Antibody Fv variants against a Pseudomonadota ferredoxin

The starting design was an antibody Fv that sat on a patch of helix and loop on a ferredoxin from Pseudomonadota, reaching it mainly through CDR-H2, CDR-H3 and CDR-L3.

Target: MTTLTPESAQTTMTTMTVMPSGKSYEVATGTTLLKALQSVGEPIKSKCGGEAKCEACHVFVTSGRKTLSKIRPAENEKLDGMVGISSNSRLACQAVLGTEPITVELIA

Starting design: VH: QVQLVQSGAEVKKPGASVKVSCKASGYTFTDHNINWVRQAPGQGLEWMGDIDPELNLAQYDKKFQGRVTMTRDTSISTAYMELSRLRSDDTAVYYCAREEYEGDMPGGMDVWGQGTTVTVSS VL: DIQMTQSPSFLSASVGDRVTITCRASQGISKALAWYQQKPEKAPKRLIYAASNLASGVPSRFSGSGSGTEFTLTISSLQPEDFATYYCQQSYDNLLTFGQGTKLEIK

This is the structural model for those sequences.
């Protein structure tokens, strides 16, 4: 497969602040929160390969939650069956970064 | 009143690129995702990807990953789909379609463009 | 990917018949399913959303049912204008998929 960067495309970056570490990173929009966290070396787990079938990638998005991709039924159903969720819970493998800054709180 | 109007038919040679436009009217463009769906002659519908025009956030089916780019220009309420390195089996009608939500449940594609025929031949 | 399989692929029926088309998902998709009608050389038209809700302007002879992995589209009394191809489509995950289609011909 030949990978070509579109001539008119620009990589748009956004700021991801991670708690509890307190570090801020510039990460590409259009990537999942899981891949963004992995790319910057934050300790995020995934047991199901990012298919919304486990709870290992559960995070809280404490700021900027609405800039992330919409929660589809698969993610919503998995979250609904989990313990310790809140209104700002997301599965990092399903949440895709938009252009506005976010703050993410890691669990354990 | 809600309407999606697409650019006209294209004839391309293998290896070229095509960029199809989809102009929205009658609603707030940034409130709905735009999907791109293609249909080869005599074949079924094939989802290619979508874009969230508010977030400028595109997702693609893995079959097209690396060859497709979906973009938008909110100032003219227009979405674009560009497919590169065209092959003869990319000959199809390409549709844009607006996705609707009813509360938390996706409502599917409620408004479709008229389709753009792309023919790839030598 | 969630795969959607329609049955039958082809159906011939008479005006007035009750017609049922089925759609099976490769995994549970709750009620995140839509049905579309497509006439030759036209864009698809949404008939049903969320498995069972009738879209605006669609005749009441169309209905949908199902949840999980198995869904049906029913036309209670087939009319001549119902000659078309019908598609199901899931919206359960981030990657949407269509069934392969069911072509309905009028005898």
């Amino acid at each position: 497969m030949t990978t070509l960067t579109p001539e008119s495309a620009q990589t748009t970056m956004t700021t991801m602040t991670v708690m509890p570490s307190g570090k801020s990173y510039e990460v590409a929009t259009g990537t999942t929160l899981l891949k963004a966290l992995q790319s910057v070396g934050e300790p995020i787990k995934s047991k199901c390969g990012g298919e919304a079938k486990c709870e290992a990638c559960h995070v809280f998005v404490t700021s900027g939650r609405k800039t992330l991709s919409k929660i589809r039924p698969a993610e919503n159903e998995k979250l609904d069956g989990m313990v310790g969720i809140s209104s700002n819970s997301r599965l990092a493998c399903q949440a895709v970064l938009g252009t506005e800054p976010i703050t993410v709180e890691l669990i354990a | 009143q809600v309407q999606l109007v697409q650019s006209g038919a294209e004839v391309k040679k293998p290896g070229a690129s095509v960029k199809v436009s989809c102009k929205a009217s009658g609603y707030t463009f940034t409130d709905h995702n735009i999907n791109w769906v293609r249909q080869a002659p005599g074949q079924g519908l094939e989802w290619m990807g979508d874009i969230d025009p508010e977030l400028n956030l595109a997702q693609y089916d893995k079959k097209f990953q690396g060859r497709v780019t979906m973009t938008r220009d909110t100032s003219i309420s227009t979405a674009y789909m560009e497919l590169s390195r065209l092959r003869s089996d990319d000959t199809a009608v390409y549709y844009c379609a607006r996705e609707e939500y009813e509360g938390d449940m996706p409502g599917g594609m409620d408004v479709w463009g008229q389709g753009t025929t792309v023919t790839v031949s030598s | 990917d969630i795969q959607m399989t329609q049955s039958p692929s082809f159906l011939s029926a008479s005006v007035g018949d009750r017609v049922t088309i089925t759609c099976r998902a490769s995994q549970g998709i709750s009620k995140a399913l839509a049905w579309y009608q497509q006439k030759p050389e036209k864009a698809p038209k949404r008939l049903i959303y969320a498995a069972s809700n009738l879209a605006s302007g669609v005749p009441s002879r169309f209905s949908g049912s199902g949840s999980g992995t198995e869904f049906t589209l029913t036309i209670s009394s087939l009319q001549p204008e119902d000659f078309a191809t019908y598609y199901c489509q899931q919206s359960y995950d981030n990657l949407l998929t269509f069934g392969q289609g069911t072509k309905l011909e009028i005898k």

All structures and binding outcomes here were predicted by computer, not measured. Numbering is sequential along each chain, and binder residues are marked VH or VL.

Target R72 lay at the centre of the site, forming a salt bridge with VH E99, hydrogen bonding to the backbone of VL S91 and resting against VL N94. Beside it, VL Y92 covered target P73, A74 and E77, with a main-chain hydrogen bond to A74 and another hydrogen bond to E77. VL S30 also bonded to target E77, while VH P106 met target P73 and VH Y101 lay against target K70. On the other flank, VH L55 touched target T67, and VH L57 leaned on target S69 and V96. This design was the first template, the running best on which each step was built and against which it was judged.

Step 1. VL Y92T gave a poorer predicted binder. The tyrosine had spanned target P73, A74 and E77, and with threonine the complex could not be placed reliably. A short, branched side chain probably could not cover that helical surface.

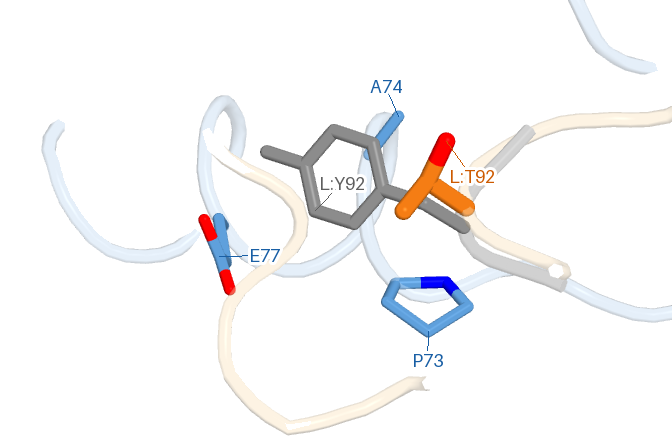
VL Y92T laid onto the template's pose near target P73, A74 and E77, with the old side chain gray, the new one orange and target residues blue. Each close-up shows one of several predicted models, with close polar atoms joined by dashes; the discussion ignores those that don't recur across predictions.

Step 2. VH D31Y left predicted binding about the same. The CDR-H1 aspartate had only grazed target K70, and tyrosine found no lasting partner, so the added ring apparently had little to work with. The template was kept.

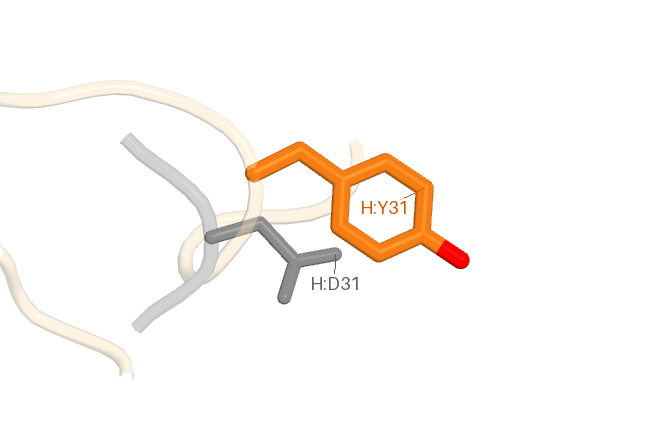
VH D31Y, with no target residue close enough to draw.

Step 3. VH E99D was predicted to be damaging, and no dependable pose emerged. Aspartate keeps the charge but is one methylene shorter, which suggested that the salt bridge to target R72 needed the reach of glutamate.

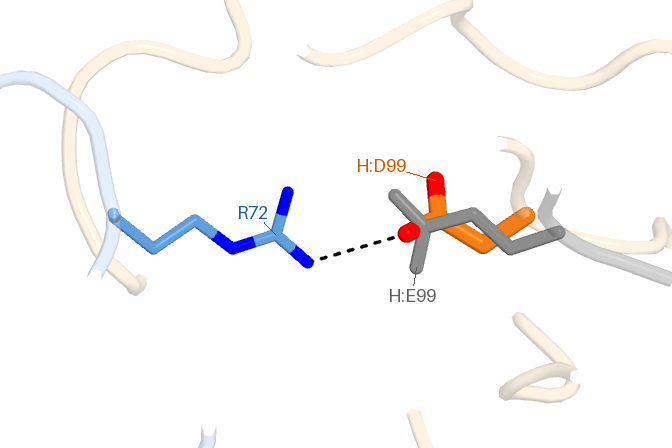
VH E99D beside target R72.

Step 4. VL Y92P scored below the template, with its docking uncertain. Proline lacks both the aromatic ring that had covered target P73, A74 and E77 and a backbone NH. It also restricts the main chain, which may have disturbed the CDR-L3 geometry behind the hydrogen bond to target A74.

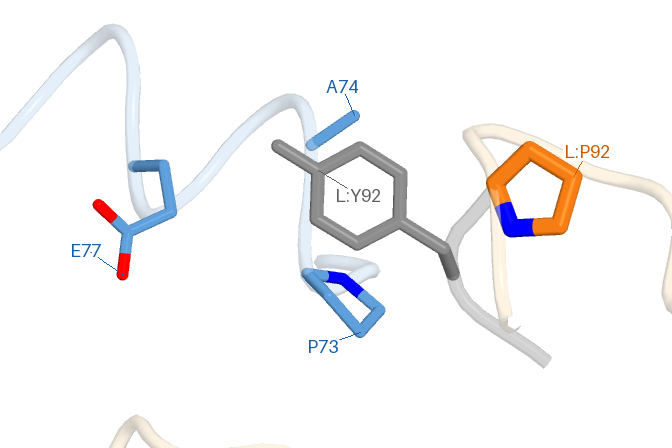
VL Y92P beside target P73, A74 and E77.

Step 5. VH L57S/M105I was predicted to be tolerated, without a gain, and was not kept. VH S57 exchanged leucine's packing on target S69 and V96 for glancing contacts with G30, V96, L97 and G98. VH I105 lost methionine's faint touch on target P73. Neither original side chain seemed to contribute much, although opposing effects could have cancelled.

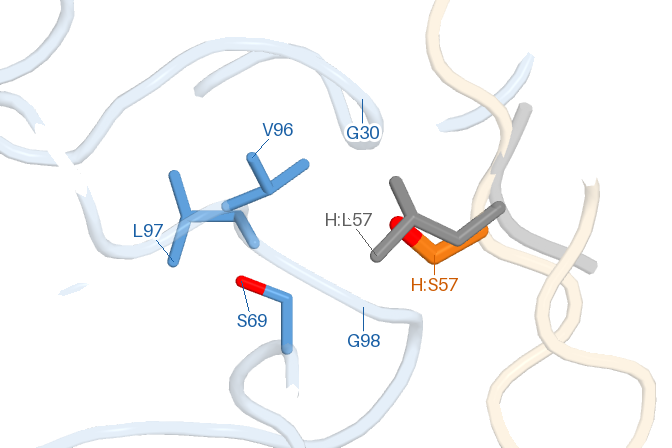
VH L57S with target G30, S69, V96, L97 and G98.

Step 6. VH Y101F scored about level with the template, which stayed in place. Both rings lay against target K70, whose long aliphatic stem suits an aromatic face. The hydroxyl therefore appeared dispensable in this pose.

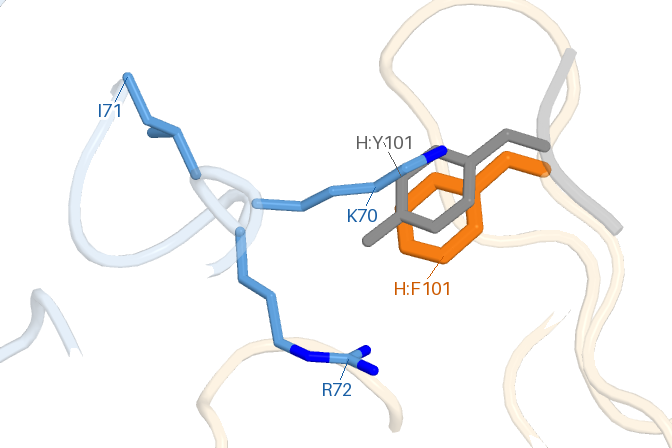
VH Y101F with target K70, I71 and R72.

Step 7. VH E54R gave a better predicted binder and became the template. Neither glutamate nor arginine held a steady target contact from this CDR-H2 position. The pose shifted, however, bringing VL A32 against target P73 and breaking the bond between VL S30 and target E77. The charge reversal may have acted at a distance, but the contacts did not explain the gain.

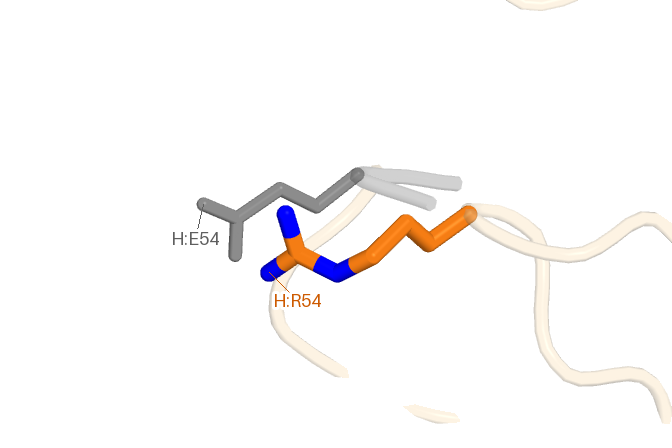
VH E54R, with no target residue near enough to show.

Step 8. With VH L57Y, predicted binding was much stronger, and the change was carried forward. Leucine had by then been resting on target V96 alone, whereas tyrosine reached both V96 and G30. The pose moved again, and new hydrogen bonds joined VH R54 to the backbone of target T67 and VL N94 to target Q94. A broad ring suits the shallow surface that glycine and valine can offer, and it plausibly helped seat the neighbouring loops too.

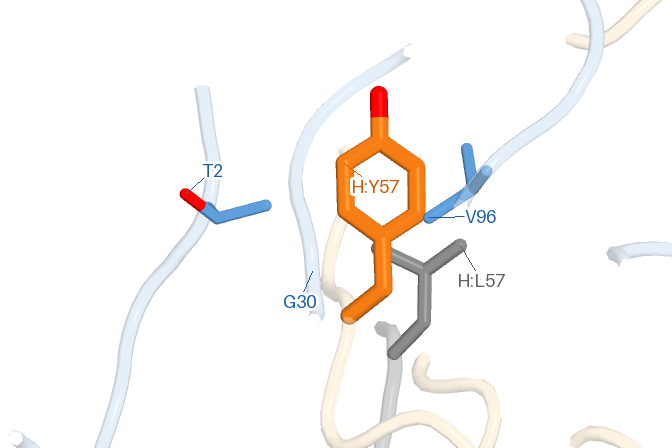
VH L57Y with target T2, G30 and V96.

Step 9. VH Y101W/VL Y92F was predicted to be advantageous, and both changes entered the template. VH Y101 had been lying on target K70 and hydrogen bonding to R72; tryptophan packed against both. VL F92 kept tyrosine's packing and the main-chain bond to target A74 but lost the bond to E77. Target R72 also lost a backbone hydrogen bond from VL D93 and its packing with VL N94. An indole against two cationic side chains may have outweighed these losses, though this step could not apportion the credit.

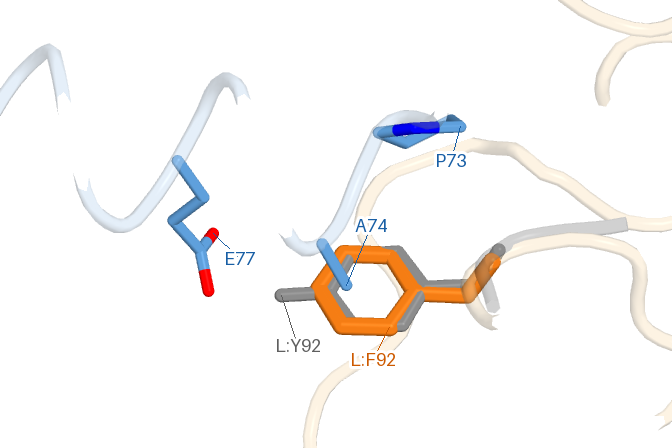
VL Y92F beside target P73, A74 and E77.

Step 10. VL D93E made no appreciable difference to predicted binding and was not retained. Either acid merely brushed target R72 and A74, as expected of a peripheral side chain. VH W101 picked up packing on target I71 and VL N94 a hydrogen bond to target R72, without evident benefit.

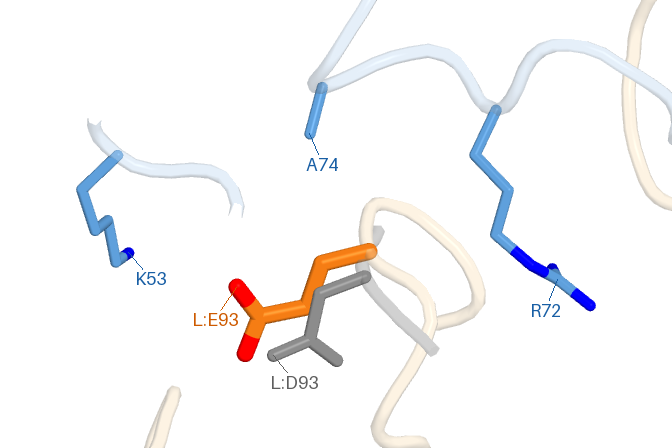
VL D93E with target K53, R72 and A74.

Step 11. VL F92L produced a far poorer predicted binder. Leucine preserved the packing on target P73 and A74 and the main-chain bond, but no longer reached E77. New contacts to target R72 from VH P106 and the VL D93 backbone did not compensate. Hydrophobicity alone seemed insufficient without the length and flat face of a ring.

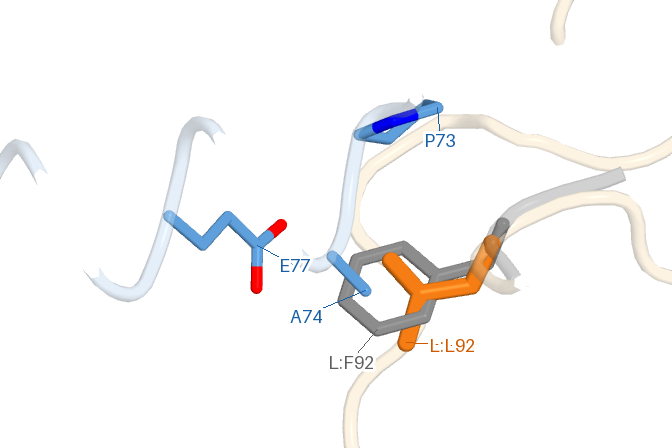
VL F92L beside target P73, A74 and E77.

Step 12. VH W101D/M105F scored far below the template. VH D101 stayed against target K70 and formed a salt bridge with it, but gave up tryptophan's packing on R72. VH F105 settled onto target P73, which methionine had only skimmed, and VL D93 regained its backbone bond to target R72. An exposed ion pair was probably a poor exchange for the indole, although the phenylalanine could also have contributed to the loss.

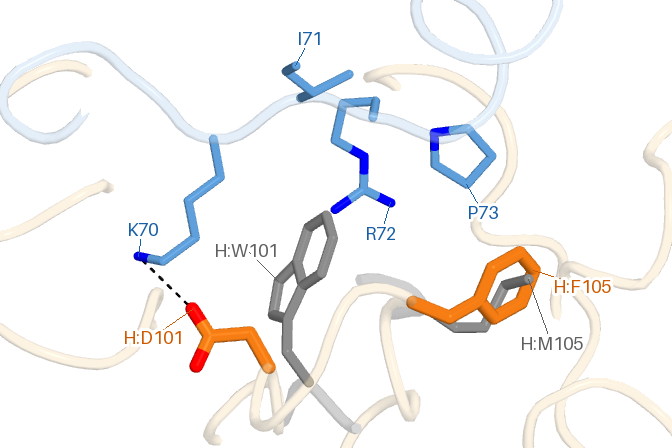
VH W101D/M105F with target K70, I71, R72 and P73.

Step 13. Predicted binding was much weaker with VH Y57Q/VL F92K. In the template, these rings had covered target V96 on one flank and P73, A74 and E77 on the other; the variant had no trustworthy pose. Flexible polar side chains presumably replaced that packing badly, even with lysine offered to an acidic neighbourhood, but the two effects could not be separated.

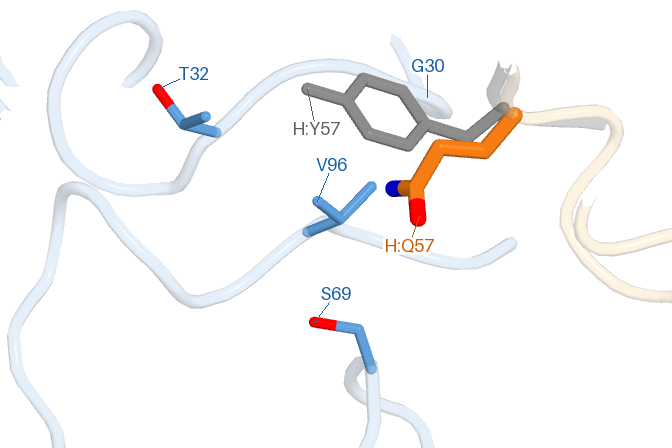
VH Y57Q laid onto the template's pose, with target G30, T32, S69 and V96.

Step 14. VH D31N/VL F92Y was predicted to be neutral, so the template stood. Neither residue at VH 31 engaged the target steadily. VL Y92 kept the ring's contacts and restored the hydrogen bond to target E77, while VL N94 gained one to target R72. The hydroxyl thus seemed optional, hinting that the gain in step 9 owed more to the tryptophan.

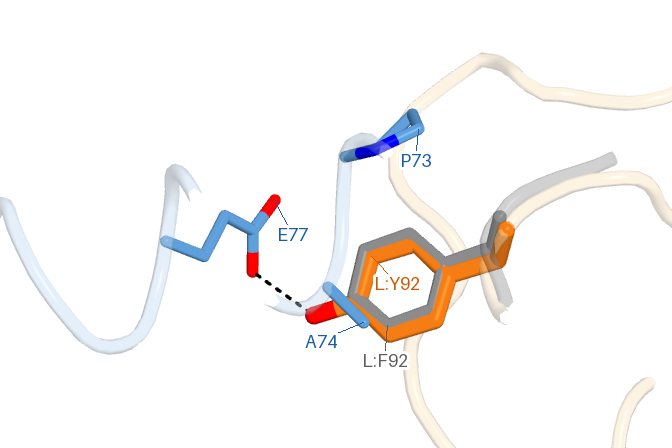
VL F92Y beside target P73, A74 and E77.

Step 15. VH W101Y/VL F92D was predicted to be severely damaging, and the Fv could not be docked with confidence. The changes shrank the ring over target K70 and R72 and removed the one over P73, A74 and E77. Tyrosine at VH 101 had supported a defined pose earlier, so suspicion fell mainly on the aspartate, which could also repel target E77, though it was not tested alone.

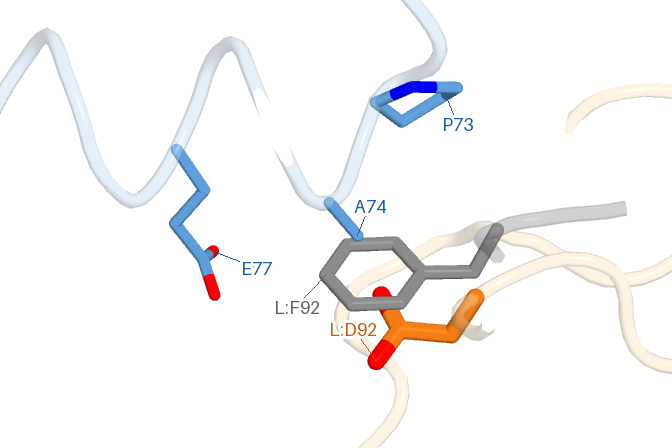
VL F92D laid onto the template's pose, with target P73, A74 and E77.

The best design overall was the template from step 9, carrying VH E54R/L57Y/Y101W and VL Y92F. It was a far better predicted binder than the start, and its interface was modelled with confidence.

Final design: VH: QVQLVQSGAEVKKPGASVKVSCKASGYTFTDHNINWVRQAPGQGLEWMGDIDPRLNYAQYDKKFQGRVTMTRDTSISTAYMELSRLRSDDTAVYYCAREEWEGDMPGGMDVWGQGTTVTVSS VL: DIQMTQSPSFLSASVGDRVTITCRASQGISKALAWYQQKPEKAPKRLIYAASNLASGVPSRFSGSGSGTEFTLTISSLQPEDFATYYCQQSFDNLLTFGQGTKLEIK

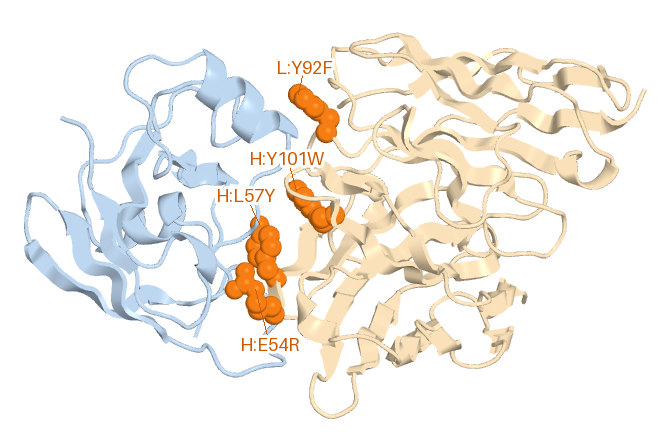
The whole final complex, with the target pale blue, the binder pale orange and side chains that differ from the start as orange spheres.

Against this ferredoxin, the predictions favored aromatic packing around a central salt bridge. That meant glutamate at VH 99 to reach target R72, a large ring such as tryptophan at VH 101 over target K70 and R72, phenylalanine or tyrosine at VL 92 across target P73, A74 and E77, and tyrosine at VH 57 on target V96. Arginine was preferred to glutamate at VH 54, where it finally bonded to the backbone of target T67 and L68. Supporting contacts, from positions never varied, joined VH L55 to target S69 and V96, VH P106 to target P73, VL S91 to target R72 and VL N94 to target Q94. The changes at VH 31 and VL 93 offered little. The predictions argued against shortening VH E99, against a non-aromatic residue at VL 92 and, on the evidence of paired changes only, against aspartate at VH 101 or glutamine at VH 57.